# Editing a minibinder against bacterial ATPase P

The target is ATPase P, from bacteria.

Target sequence: MIAINIPGFKSIQATRLVLDYNGTLAIDGLLIPGVKELLDSLAGNMEIHVITADTFRKAEDELRNIECTIVVLTGENQANKKADCISKLGAEKVIAVGNGRNDALMLKNAALGIAVIQQEGASKEAVLNADIICNDIKDALELMQKPLRLIATLRN

Starting minibinder: MKEKDDKEFSKKLIIKALRFLFGGDDDEDRKRALEEYFKDLASNRGGSDSVSSVFSAPFDGNGDVSIKIEIDAKKNRIIIIISDSDDKKKKQ

The two are predicted to dock like this:
Amino acid sequence: MIAINIPGFKSIQATRLVLDYNGTLAIDGLLIPGVKELLDSLAGNMEIHVITADTFRKAEDELRNIECTIVVLTGENQANKKADCISKLGAEKVIAVGNGRNDALMLKNAALGIAVIQQEGASKEAVLNADIICNDIKDALELMQKPLRLIATLRN
Amino acid sequence: MKEKDDKEFSKKLIIKALRFLFGGDDDEDRKRALEEYFKDLASNRGGSDSVSSVFSAPFDGNGDVSIKIEIDAKKNRIIIIISDSDDKKKKQ
């Protein structure tokens, strides 16, 4: 659990981490180097959920040695389906990380939304709906273990 | 040890399934029913380490979705697959 009081913003008591796969954890379908180690370090404190559209199970292979739930979304209304996942998990208990236009609603609805701008870029909608913007997924994941960074960024 | 770990992992997987199907943590009757359901399903498939089942559920009250839950007890893995309802896909 990540429990943090951010003056002028809110108090966060998050037990769940929801991560988009492509463009966030992975580039060109391959897990970004260093991400596995950070997820391993977080798995003791956080329930990790990875959302993917990959029906060919390549994301499952890349994640095979990481303790997480894989959530595969197919069909239409991906943005709403991601937001519904947040609701099912309890939005106030979730930190969400993404980069795409279909991540924007879940980033807005989570207790903390983080947009990452990496090699695939980030959508305008993801950036505008996030609470924090990072230029590296590893920095975003490290925020979960560095509460003073979160306070300094978001306090009023 | 290994036996305790296998049982503990199974309960964690059932709780995750419960959340996506019903949107809550704390319904012991539903947890027990779902646990019995998956145990029964595994028995009927010759004691397979991997079982799956498909459920129909409203997702945030507006859409019909199909939720397929795949559990691999040996790998301690759960995969949640959320797709459009089969009724919507078959409508012409």

All structures and binding effects here are computed predictions, not experimental measurements.

## 1. What happens with F20Q and I80G?

The mutant is predicted to impair binding severely. In the starting design, the first template, the binder's F20 (helix 1) rests against target H49, V71, C85 and L89, and its I80 (strand 3) against T69 and V71. Polar glutamine and side-chain-free glycine probably leave this largely nonpolar patch poorly covered, and the model cannot place the mutant reliably. The template stays.

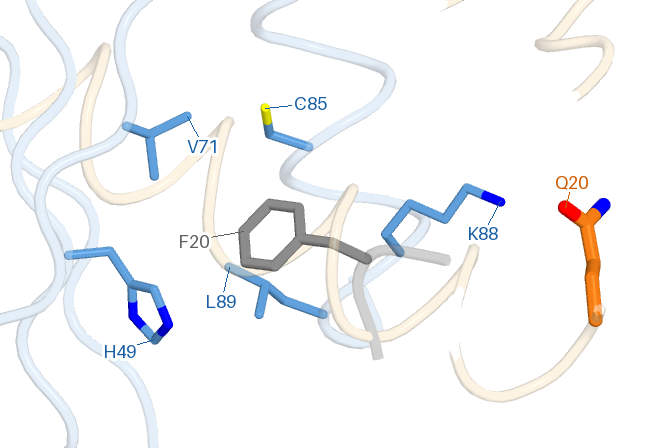
F20Q laid onto the earlier pose near target H49, V71, C85 and L89, with the old side chain gray, the new one orange and target residues blue. Throughout, dashed lines are the polar contacts of just the one model drawn; only those that persist from model to model count as bonds in the text.

## 2. How do D60R and R77K fare?

Predicted binding is essentially unchanged, so neither edit is kept. On strand 3, the binder's R77 hydrogen-bonds to the backbone of target L63, R64 and I66. Lysine, another long, positive donor, does likewise with L63, I66 and C68. The loop edit D60R removes a like-charge pairing with target D84, but the arginine only grazes that residue.

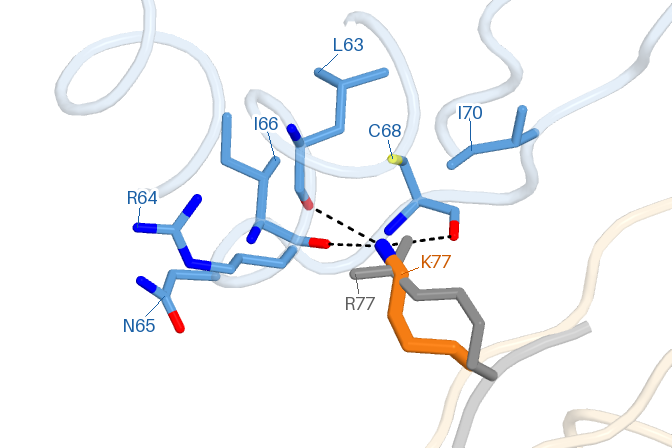
R77K near target L63, R64, I66 and C68.

## 3. What follows from F59H, V65G and E70K?

This mutant is far less likely to bind, by the model, and is discarded. The binder's F59, on strand 1, lies against target K81, D84, C85 and K88. Histidine keeps only D84, and its new hydrogen bond there may be poor compensation. On strand 2, V65G gives up a faint contact and E70K breaks a salt bridge with target R57.

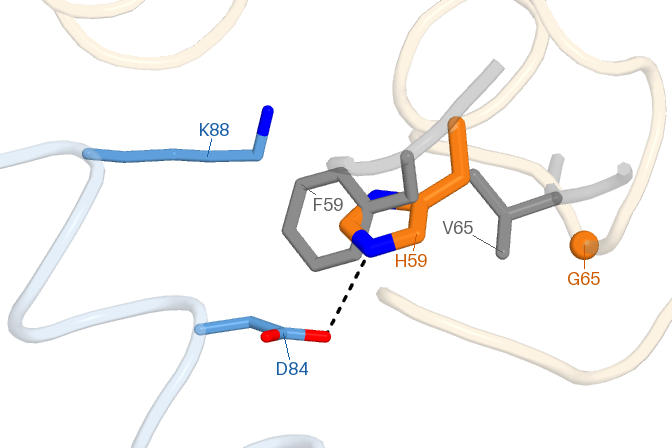
F59H and V65G near target D84 and K88, with the old binder laid onto the new pose.

## 4. Where do L21K, F22M and E70D lead?

Predicted binding is reduced, and the template stands. The binder's L21 and F22, on helix 1, only brush target K88, and their replacements make no lasting contact. D70 keeps its charge yet loses the salt bridge to target R57, perhaps because aspartate is one carbon shorter.

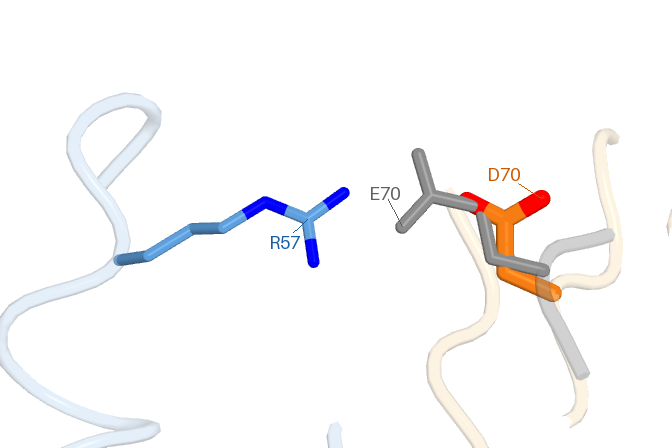
E70D near target R57.

## 5. What about D6K, F20V and S83G?

The trio is predicted to diminish binding sharply and is dropped. No reliable pose emerges. Valine is probably too small to fill in for the binder's F20 ring. The other edits may also count, although D6 (helix 1) has no stable target contact and S83 (strand 3) only skims target T74 and K81.

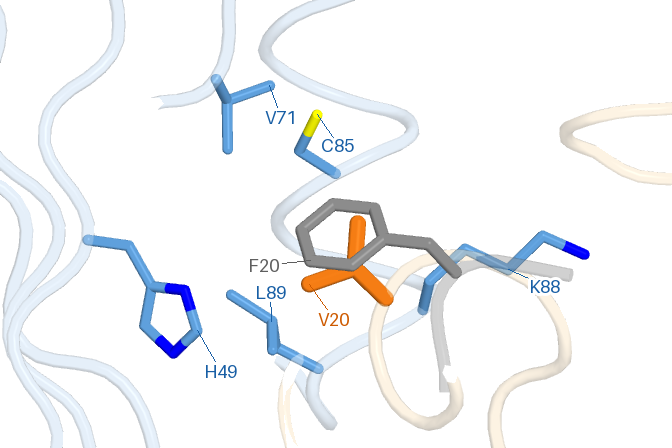
F20V near target H49, V71, C85 and L89.

## 6. How does the model respond to F59W and E70G?

The pair is predicted to impair binding, so the template remains. The binder's larger W59 ring still meets target D84, C85 and K88 but loses K81. Glycine at binder position 70 cannot form the salt bridge to target R57. Either loss could be responsible.

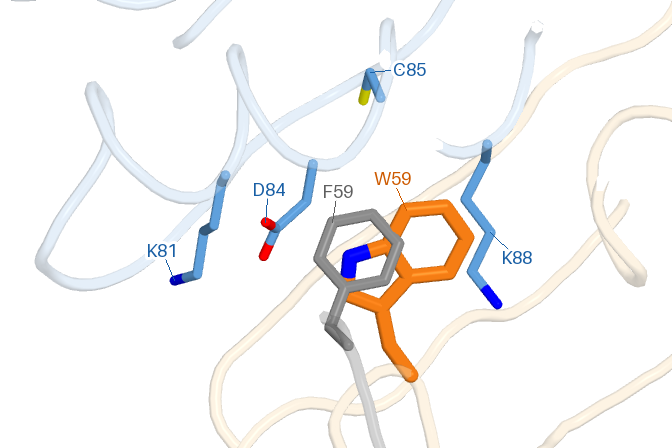
F59W near target K81, D84, C85 and K88.

## 7. What do P58F and I81K do?

By the model, this mutant is less likely to bind, and it is set aside. On strand 3, the binder's K81 lies against target V72 as isoleucine did. On strand 1, P58F loses a light touch on target K88, while neighboring F59 loses target D84 and C85. Replacing the rigid proline may unsettle that strand.

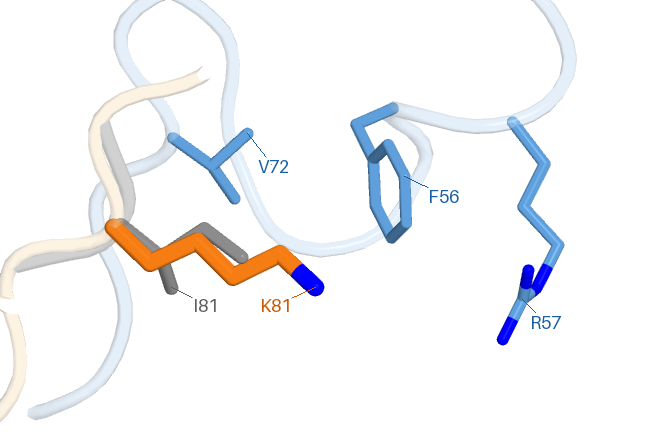
I81K near target F56, R57 and V72.

## 8. What comes of F20V, F59Y and I80V?

Predicted binding is reduced, leaving the template in place. The binder's V20 hardly reaches target H49, K88 and L89. Its V80 retains backbone hydrogen bonds to target I70 and V72 but loses T69. Y59 keeps most of the old ring's contacts, so the two shrunken side chains are the likelier cause.

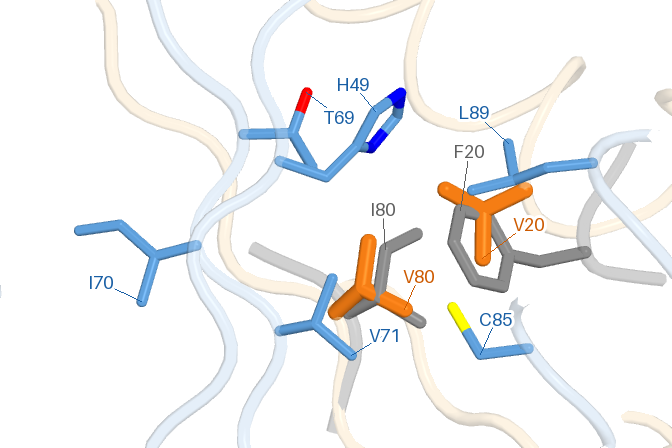
I80V and F20V near target H49, T69, V71, C85 and L89.

## 9. What is the effect of K16R and I81K?

The mutant is predicted to improve binding and becomes the template, carrying both edits forward. On helix 1, the binder's K16 hydrogen-bonded to target T69. Arginine instead lies against target E47 and C68, where its broad, positive tip suits the acidic E47. Binder K81 still contacts target V72, and binder K12 gains a salt bridge to target E67. Since I81K also appeared in mutant 7, it does not guarantee a gain.

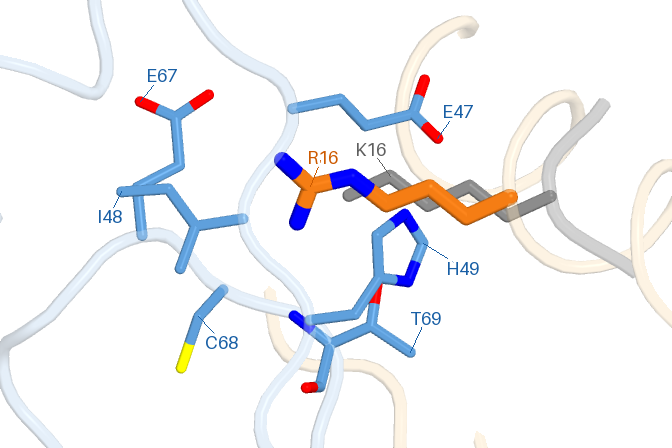
K16R near target E47, C68 and T69.

## 10. What happens with K7F, F20Y and I80F?

These edits are predicted to boost binding, and all three enter the template. The binder's Y20 keeps the ring's contacts with target H49, V71, C85 and L89, and adds a hydrogen bond to H49. Its F80 covers target T69 and V71, whereas I80 in the preceding template reached only T69. Binder R16 also gains a salt bridge to target E47. Position 7, on helix 1, has no stable contact before or after, so the rings at 20 and 80 are plausible, though unseparated, contributors.

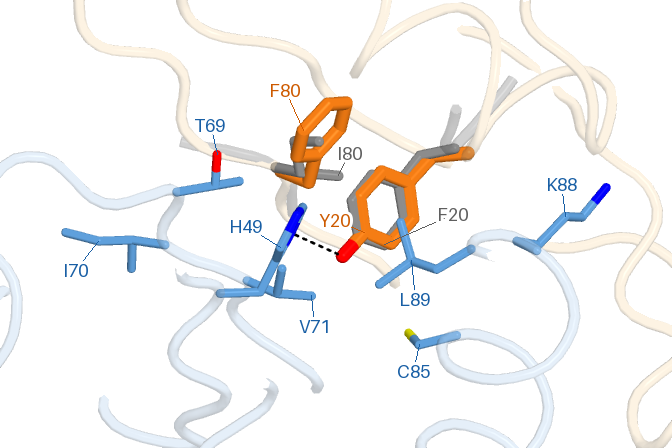
F20Y and I80F near target H49, T69, V71, C85 and L89.

## 11. How do D6K, G24E and A33R fare?

Predicted binding is greatly reduced, and none is kept. The model finds no trustworthy pose, which the contacts do not explain: the binder's D6, G24 (a loop) and A33 (helix 2) have no lasting hold on the target. D6K also featured in mutant 5, hinting at an indirect effect, perhaps on folding.

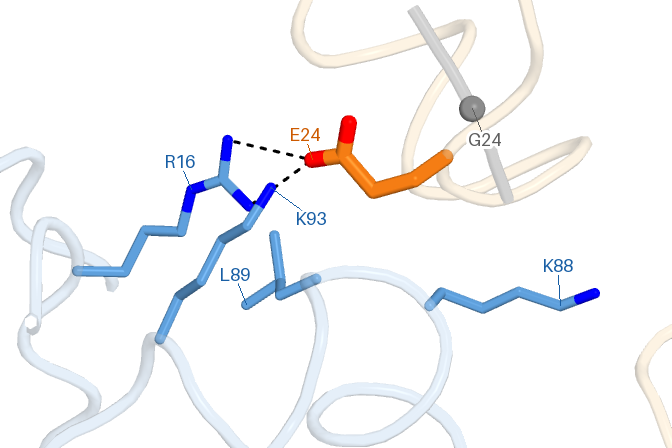
G24E near target R16, K88, L89 and K93.

## 12. What about Y20V, G24E and D40K?

The model rates this mutant much less likely to bind, and the template stays. The binder's V20 merely grazes target K88, giving up tyrosine's hydrogen bond and its contacts with H49, V71, C85 and L89. Binder positions 24 and 40 (helix 2) make no stable contact either way, so the missing ring is the most evident explanation.

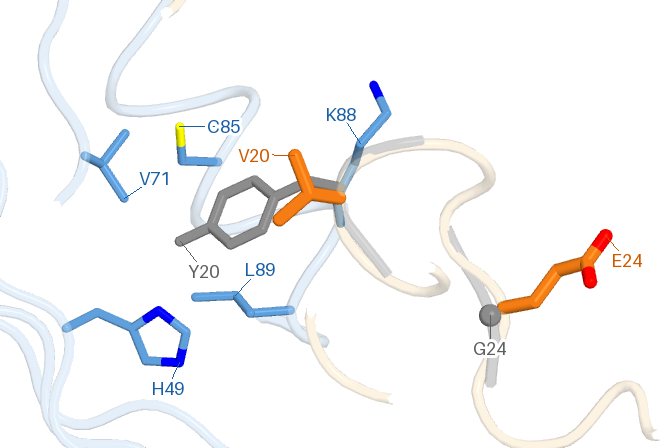
Y20V and G24E near target H49, V71, C85 and L89.

## 13. Where do F59Y, F80Q and D84N lead?

The combination is predicted to impair binding heavily and is rejected. Its pose is too uncertain to read. F80Q puts a polar group where a ring covered target T69 and V71. The loop edit D84N removes the charge behind a salt bridge to target K81. Both seem likelier causes than F59Y, which preserved most contacts in mutant 8.

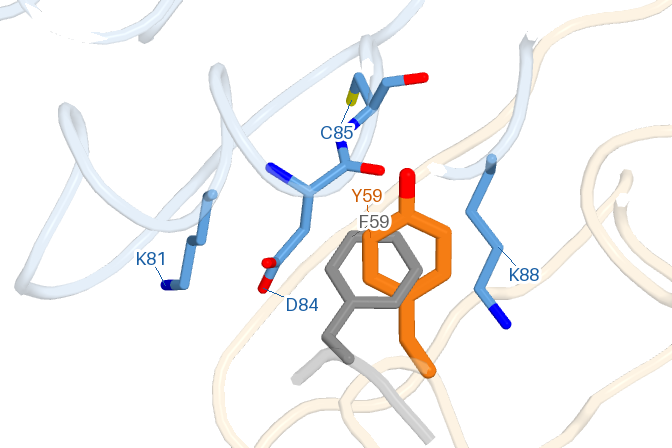
F59Y near target K81, D84, C85 and K88.

## 14. What do F22V, G47K and F80A do?

Predicted binding falls steeply, so the template is retained. The binder's A80 keeps its backbone hydrogen bonds to target I70 and V72 but loses the side-chain contacts with T69 and V71, suggesting that strand pairing alone is insufficient. Binder R16 also trades target E47 for E67. F22V loses only a faint touch, and loop position 47 has no stable contact before or after.

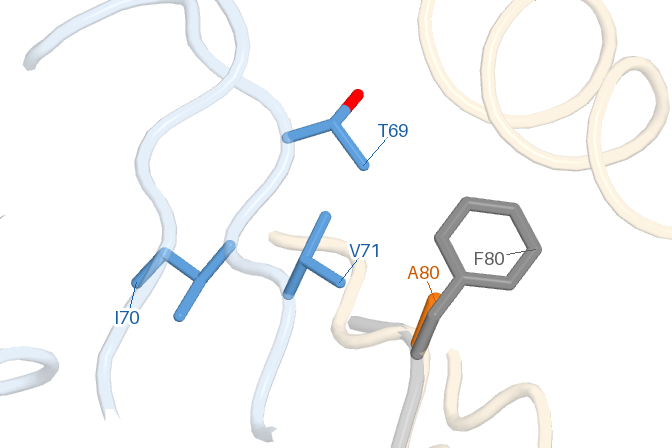
F80A near target T69, I70 and V71.

## 15. What follows from L21S, R77Y and I78T?

The edits are predicted to diminish binding drastically and are not adopted. The model offers no dependable pose. Tyrosine probably cannot reproduce the several hydrogen bonds from binder R77 to the target backbone. On strand 3, I78T puts a smaller, more polar side chain beside target T69, while L21S makes a peripheral position polar.

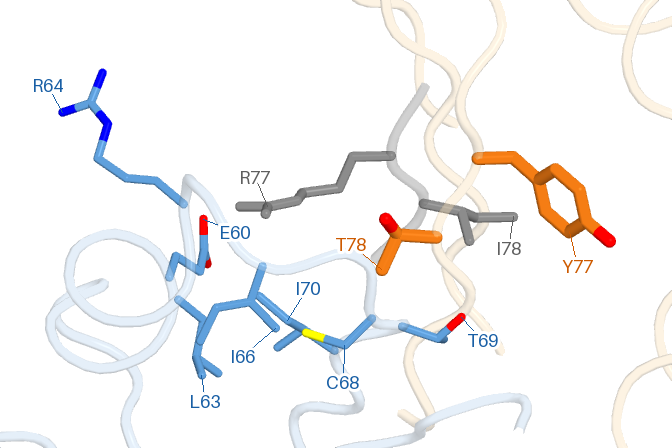
R77Y and I78T laid onto the earlier pose near target L63, R64, I66 and T69.

## 16. What comes of P58G, I78V and I82F?

This mutant is far less likely to bind, by the model, and the template is unchanged. No pose can be trusted. The binder's I82 sits against target V71 and L73 and pairs with the V72 and T74 backbone, so a ring may crowd it. P58G could loosen a backbone that hydrogen-bonds to target K88, and I78V trims a side chain touching target T69.

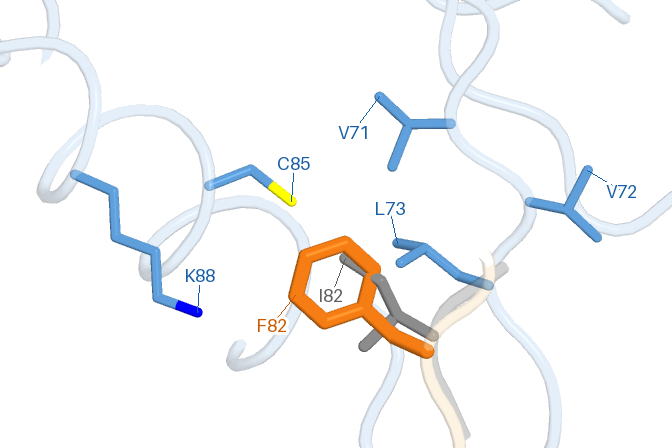
I82F near target V71, V72 and L73.

## The resulting design

The best design overall is mutant 10, carrying K7F, K16R, F20Y, I80F and I81K. Its modelled interface is confident, and its predicted binding is far better than that of the start.

Final sequence: MKEKDDFEFSKKLIIRALRYLFGGDDDEDRKRALEEYFKDLASNRGGSDSVSSVFSAPFDGNGDVSIKIEIDAKKNRIIFKISDSDDKKKKQ

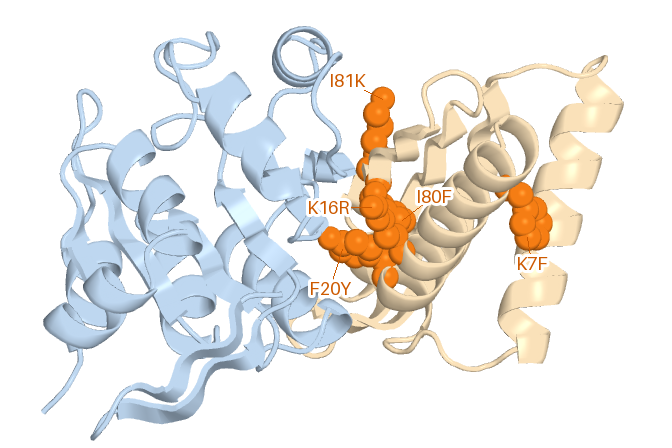
The whole final complex, with the target pale blue, the binder pale orange and side chains that differ from the start as orange spheres.

## What this target wants from a binder

The predictions favor a binder strand that pairs through positions 78, 80 and 82 with the target backbone at I70, V72 and T74, backed by bulky nonpolar side chains: isoleucine at 78 and 82, and phenylalanine at 80. They also favor an aromatic ring at binder position 20 over target H49, V71, C85 and L89, with tyrosine adding a hydrogen bond, and phenylalanine at 59 against target D84, C85 and K88.

Around this core, the favored design has complementary polar groups. Binder R16 and R19 pair with target E47, binder K81 with target E60, and binder D84 with target K81. Position 77 appears to suit arginine or lysine, donating hydrogen bonds to the target backbone around L63 and I66.

The predictions argue against small side chains or glutamine at binder positions 20 and 80. They also suggest caution in replacing binder P58 or E70, or in making edits far from the interface, such as D6K. Because every mutant combines edits, these preferences are inferences from patterns, not isolated effects.